Client: The target is a DUF6457 domain-containing protein from Actinomycetes.

Target sequence: MAKSSNPAVEAEKMRRMGEWLDAVVAELGLAPEVLEQVRTPMLDMIAEVAHGPSRPGAPLTAMLVGLVSDPGDVDAILARVARIRELAAGWPQDG

Starting nanobody: DVQLQASGGGSVQAGGSLRLSCVASQNLPDFNLVGWYRQVPGSQRERVALIVEGKEIYAGSVEGRFTISRDNAKNSIYLQMNNLKPEDSAVYYCRAIGLDSYWGQGTQVTVSS

Predicted starting complex, target first:
Amino acid sequence: MAKSSNPAVEAEKMRRMGEWLDAVVAELGLAPEVLEQVRTPMLDMIAEVAHGPSRPGAPLTAMLVGLVSDPGDVDAILARVARIRELAAGWPQDG
Amino acid sequence: DVQLQASGGGSVQAGGSLRLSCVASQNLPDFNLVGWYRQVPGSQRERVALIVEGKEIYAGSVEGRFTISRDNAKNSIYLQMNNLKPEDSAVYYCRAIGLDSYWGQGTQVTVSS
Repeated sequence: MAKSSNPAVEAEKMRRMGEWLDAVVAELGLAPEVLEQVRTPMLDMIAEVAHGPSRPGAPLTAMLVGLVSDPGDVDAILARVARIRELAAGWPQDG
Repeated sequence: DVQLQASGGGSVQAGGSLRLSCVASQNLPDFNLVGWYRQVPGSQRERVALIVEGKEIYAGSVEGRFTISRDNAKNSIYLQMNNLKPEDSAVYYCRAIGLDSYWGQGTQVTVSS
């Protein structure tokens, strides 16, 4: 039951992520609504960067999107996430 | 620098239609997110319709009644609004987002019962 593809294990992993992020949001004094609206596209971007251009670069890519975005501006974050996903999709894989 | 000019607002009776236009001064293709937002006095500006990398997203309250489109050759963004309701009355703003974000100055839509 330790395999990551098990639905019950995946559901528990996502539940634990939610609890952790709730705590981080509270500690940093952030509005939780922004995270809810960007979470899925952001996780998709991270996975695509990790499986394509660079696994260790994926968390830093997410940080960089945050640095260039005004807090709470969900649509700006979504636009930048979409640009990075396009960049990752076109990145040379064999080099 | 990019400027967005919104137009096409006006007064209509409930059930009517309006088509809003937004013309960018240059480089609309550089923006991977374009959209329309609306605001009534005393409220925060709310999302109405977006195009993000070619995918259309609508607020639930306007789905099926409004259609967003863009014409990159004309540097223009449009919002076709059908079956208008009094609740649709607001100032409508277009927006274009790429590396930078730009807003239009707004156009008033007033729907009477």

Consultant: Every structure and outcome here is computed, and none is measured.

Client: Numbering sequentially along each chain, does the nanobody variant N32D+G98P outperform the starting design?

Consultant: No, it is predicted to underperform badly. N32 in CDR1 rests on target A79 and hydrogen-bonds to its backbone, while G98 in CDR3 grazes target R80 and R83. The variant has no reliable pose. Aspartate loses the amide donor and proline restricts the loop, so either could be responsible.

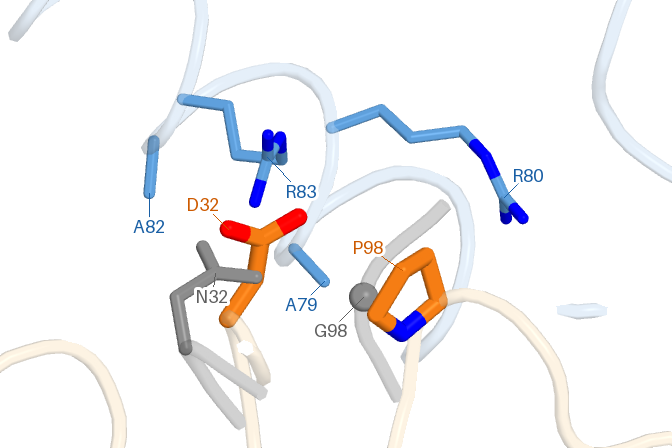
N32D+G98P overlaid on the earlier pose near target A79, R80, A82 and R83, with old side chains gray, new ones orange and target residues blue. The close-ups each come from a single predicted structure, whose polar contacts are dashed; a bond that most other predictions lack is treated as absent in the text.

Client: True or false: relative to the working design, still the starting sequence, E56T would favor binding.

Consultant: False; predicted binding is about the same. Neither side chain at this CDR2 position keeps a target contact, and the change is not retained.

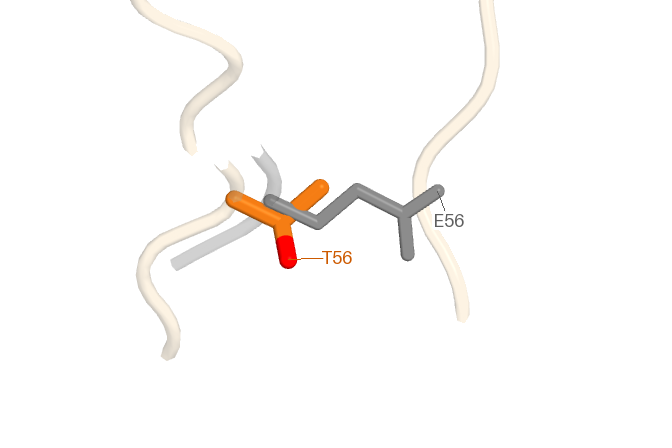
E56T, with no target residue close enough to show.

Client: After V52P+G98D, does the nanobody bind more or less avidly?

Consultant: Less avidly, the model suggests. V52 in CDR2 brushes target A82, and G98 lies by the target arginines, but the variant's placement is uncertain. Aspartate might seem suited to those arginines, yet losing glycine's flexibility or adding proline may distort a loop.

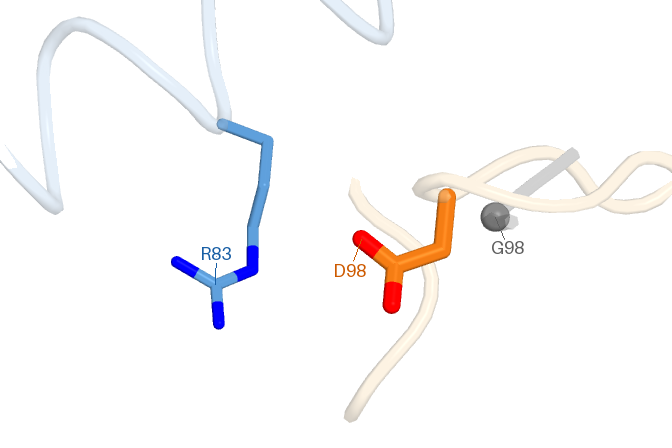
G98D beside target R83.

Client: Does L99Y make the association less stable?

Consultant: Yes, it is predicted to be less stable. L99 in CDR3 leans on target R83 and hydrogen-bonds through its backbone to target R80. Tyrosine yields no dependable pose; perhaps its rigid ring fits poorly there.

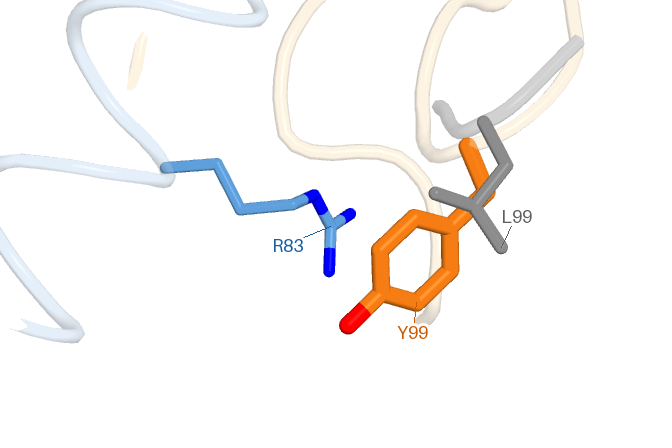
L99Y beside target R83.

Client: Does L33W reduce binding?

Consultant: No, predicted binding holds. L33 in CDR1 sits against target D75 and A79, and tryptophan keeps both while reaching target L78. There seems to be room for bulk but no clear reward, so leucine stays.

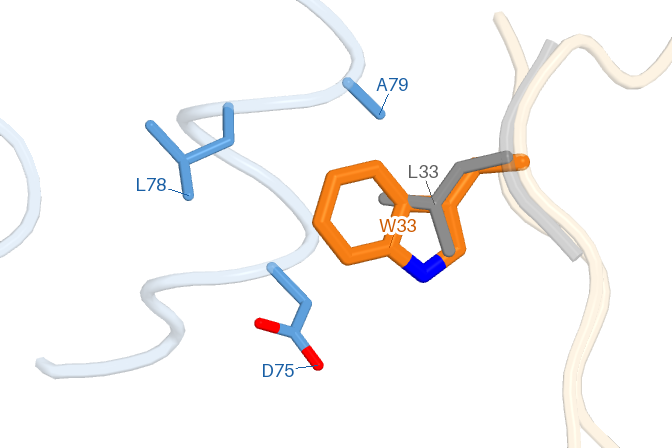
L33W with target D75, L78 and A79.

Client: Is it correct that L99M outperforms the working design?

Consultant: Incorrect; predicted performance is on par. Methionine keeps the backbone bond to target R80 but loses the packing against R83. That packing appears dispensable, and a flexible chain may fit where tyrosine's ring does not. We keep leucine.

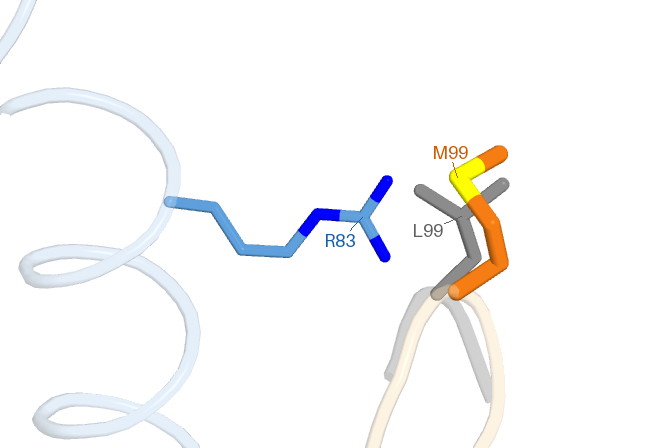
L99M beside target R83.

Client: True or false: L50T+R95Y would favor binding.

Consultant: False; it is expected to disfavor binding. L50 in CDR2 only skims target D75, whereas R95 in CDR3 forms a salt bridge with target D73. The variant cannot be placed reliably. Losing the charge pair is a plausible cause, though the changes are not separated.

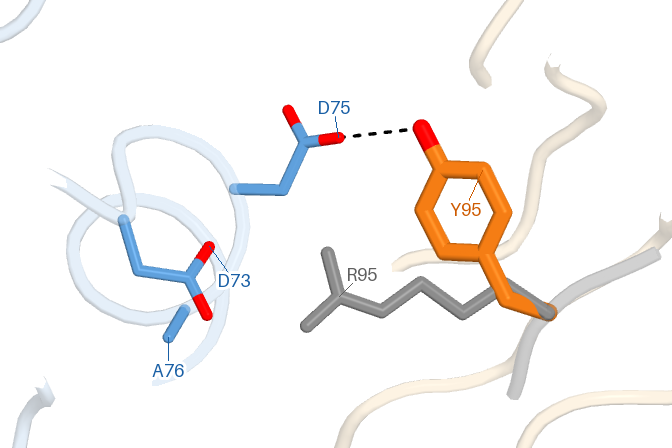
R95Y near target D73, D75 and A76.

Client: With R95Y+I97F, is binding more or less avid?

Consultant: Much less avid, by prediction, with no settled pose. Besides removing that salt bridge, it replaces I97 in CDR3, which nestles against target D75, A76 and A79. A phenyl ring may crowd this helix surface, but its share of the loss is unknown.

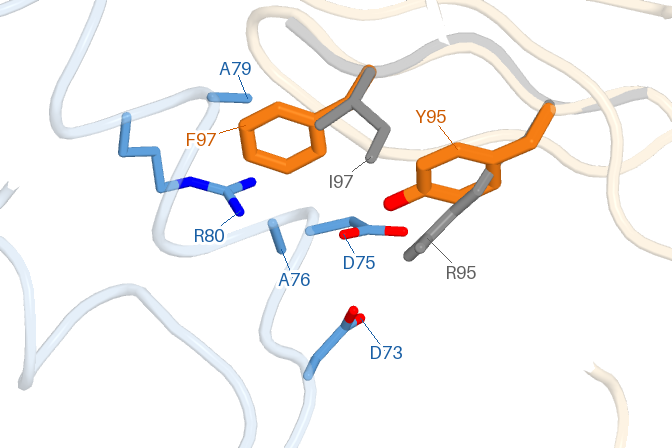
R95Y+I97F overlaid on the earlier pose near target D73, D75, A76, A79 and R80.

Client: Does N32T+I97R destabilize the association?

Consultant: Yes, the predicted loss is large, and the pose is unresolved. Threonine may not reach the target A79 backbone as N32 does, and arginine puts a long, charged chain where I97 meets the target's alanines. Either could hurt.

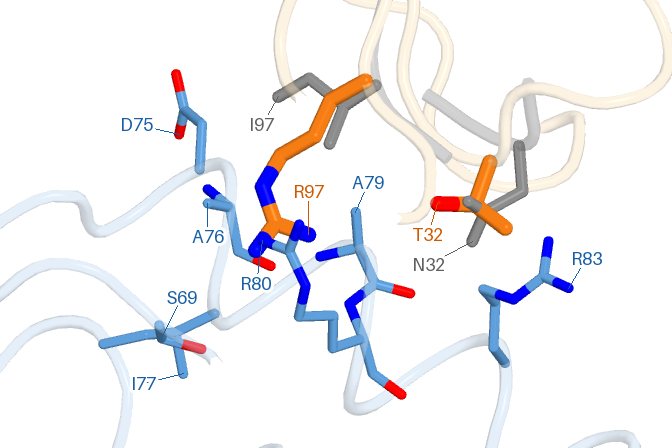
N32T+I97R overlaid on the earlier pose near target S69, D75, A76, I77, A79, R80 and R83.

Client: Does N32I reduce binding?

Consultant: Yes, it reduces predicted binding, leaving no trustworthy pose. Isoleucine could in principle cover target A79, but its side chain cannot replace asparagine's hydrogen bond.

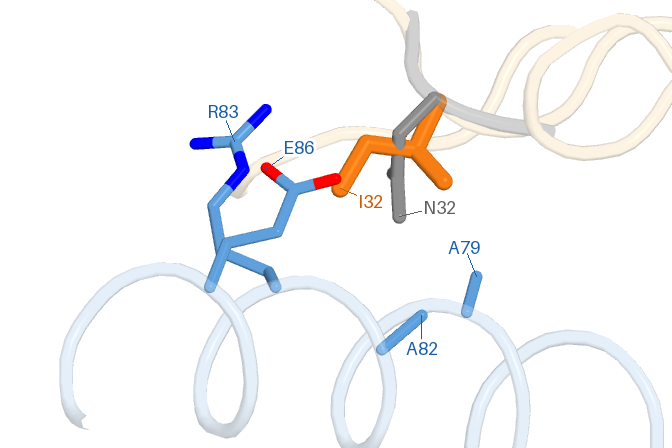
N32I near target A79, A82, R83 and E86.

Client: Does N32V outperform the working design?

Consultant: No, it underperforms in the model, again without a clear pose. A smaller branched hydrocarbon also falls short, suggesting that the polar amide facing target A79 matters more than size alone.

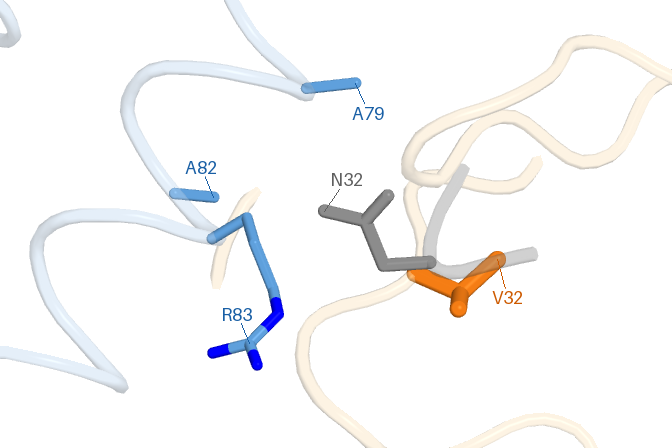
N32V near target A79, A82 and R83.

Client: True or false: R95G would favor binding.

Consultant: False; it is predicted to disfavor binding strongly, and no firm pose emerges. This single change shows that R95 matters, probably through its salt bridge to target D73, although glycine may also loosen the base of CDR3.

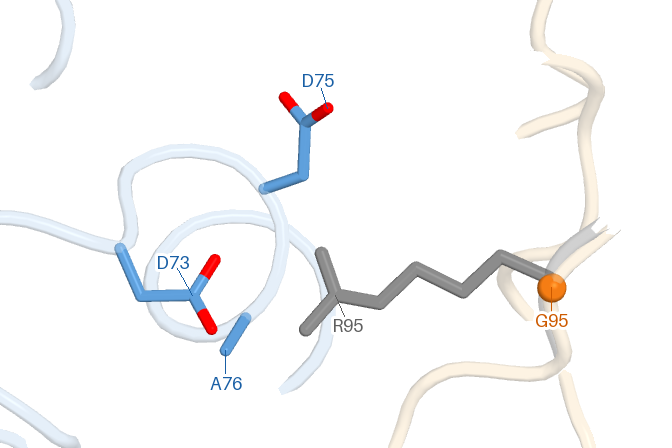
R95G overlaid on the earlier pose near target D73, D75 and A76.

Client: After E53K+L99F, does it bind more or less avidly?

Consultant: Far less avidly, the prediction says, with its placement in doubt. E53 in CDR2 contacts target A82, and lysine would bring positive charge near the target's arginines. Phenylalanine also puts a ring at nanobody position 99 again, so the blame cannot be divided.

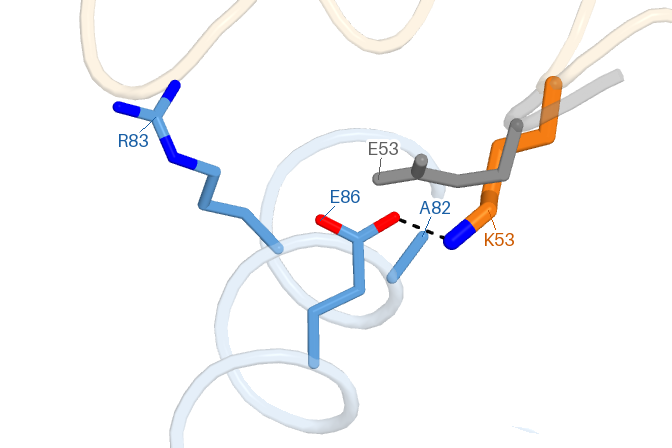
E53K near target A82, R83 and E86.

Client: Does E53L make the association less stable?

Consultant: Yes, modelled stability falls, and the pose is uncertain. If contact with target A82 were all that counted, leucine might serve. I infer that glutamate's charge suits the neighboring target R83 and R85.

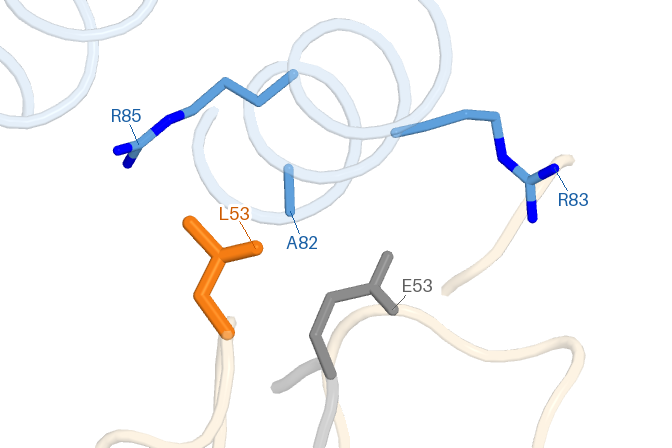
E53L near target A82, R83 and R85.

Client: Does E56T+S101D reduce binding?

Consultant: No, it greatly increases predicted binding and becomes the working design. Nanobody position 56 still makes no lasting contact. S101 in CDR3 had none either, and D101 now lies near the like-charged target D73, which does not explain a gain.

Elsewhere, nanobody N32 trades its bond to the target A79 backbone for hydrogen bonds to R83 and E86. Nanobody E53 gains a salt bridge to target R85, while I97 loses contact with target D75 and A76. This rearrangement may supply the benefit. Since E56T alone was neutral, S101D is the likelier driver, though it is never tested alone.

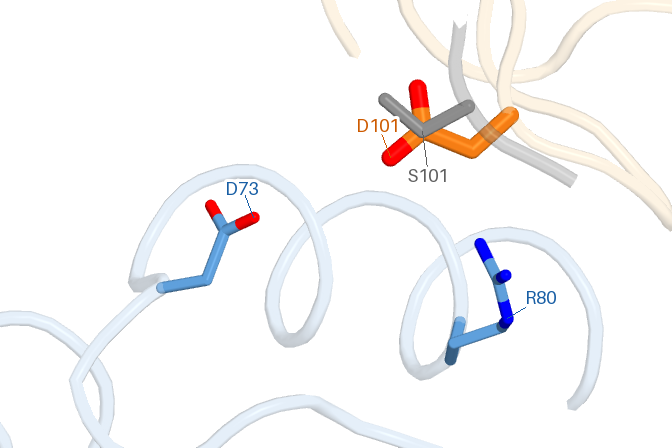
S101D near target D73 and R80.

Client: Is it correct that L33N+R95L outperforms this working design?

Consultant: Incorrect; it is predicted to fare far worse, with no credible pose. Asparagine replaces L33's nonpolar contact with target D75 and A79, and leucine cannot pair with target D73. The result fits the other R95 replacements, but L33N may contribute.

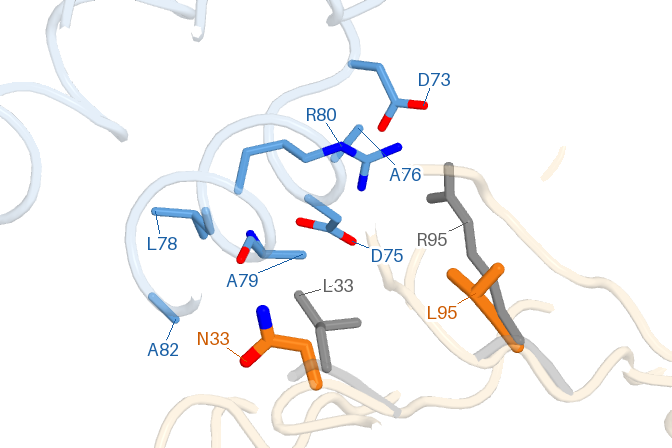
L33N+R95L overlaid on the earlier pose near target D73, D75, A76, L78, A79, R80 and A82.

Client: True or false: L50V would favor binding.

Consultant: True, according to the prediction, and it joins the working design. L50 had come to press against target D75, whereas valine only grazes it. Nanobody I97 regains its contact with D75, while G98 loses a backbone hydrogen bond to target R80. The shorter side chain may let that aspartate settle more comfortably.

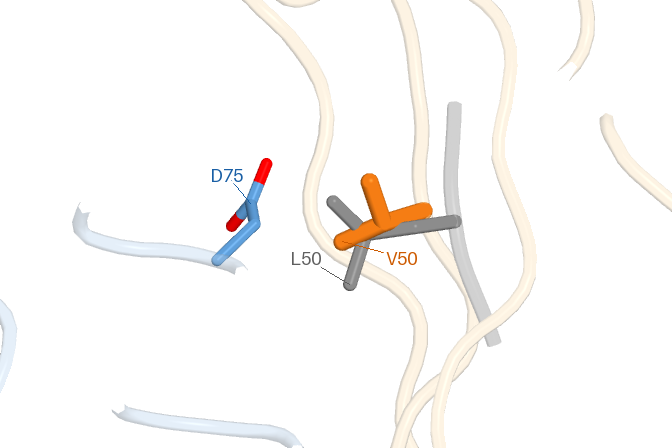
L50V beside target D75.

Client: After G98W, is binding more or less avid?

Consultant: Much less avid, as modelled. Tryptophan lies against target R83, which glycine scarcely reached, but nanobody D30 and N32 lose their hydrogen bonds to that arginine, and I97 loses target D75. The ring seems to displace more useful contacts, so glycine stays.

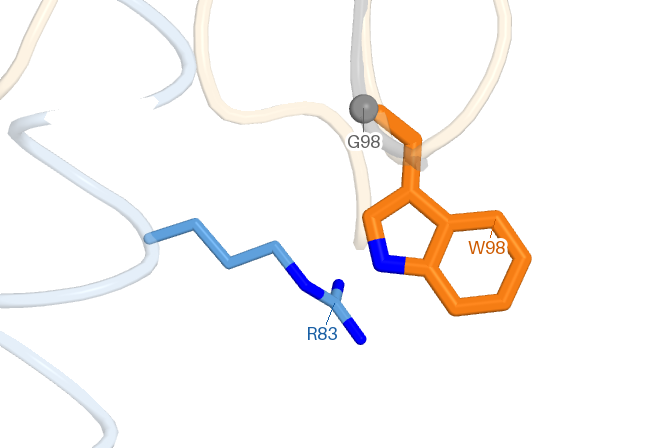
G98W beside target R83.

Client: Which design is best overall?

Consultant: The one carrying L50V+E56T+S101D. It is predicted to bind far better than the start, with moderate confidence in the interface.

Final sequence: DVQLQASGGGSVQAGGSLRLSCVASQNLPDFNLVGWYRQVPGSQRERVAVIVEGKTIYAGSVEGRFTISRDNAKNSIYLQMNNLKPEDSAVYYCRAIGLDDYWGQGTQVTVSS

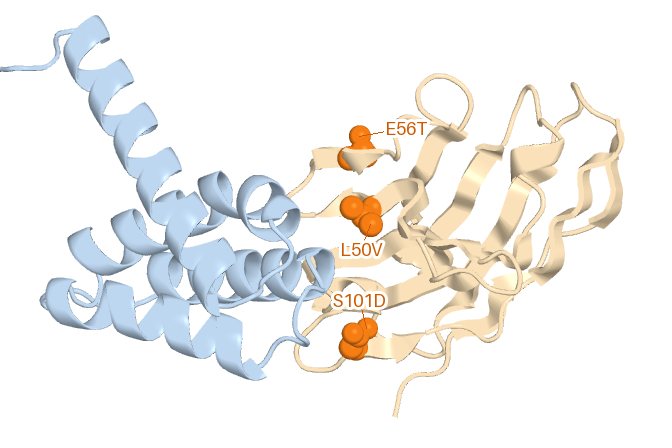
The final complex, with the target pale blue, the nanobody pale orange and side chains differing from the start as orange spheres.

Client: What does this target want from a binder?

Consultant: The predictions favor charged and polar partners around a compact nonpolar center, along the target stretch from D73 to E86. At the acidic end, nanobody R95 pairs with target D73, while framework residues R47 and Y37 give target D75 a salt bridge and a hydrogen bond, though neither is varied here. In the middle, nanobody L33 and I97 cover target D75 and A79, and V52 meets target L78.

Farther along, the models favor asparagine at nanobody position 32 for target R83 and E86, and glutamate at 53 for target R85. The backbones of nanobody D30 and L99 bond to target R83 and R80, respectively. Valine is preferred at nanobody position 50, and D101 with T56 is favored, probably indirectly.

Tryptophan at 33 and methionine at 99 are tolerated without gain. The predictions argue against removing R95, putting nonpolar side chains at 32 or 53, adding a ring at 99, or filling the space at G98.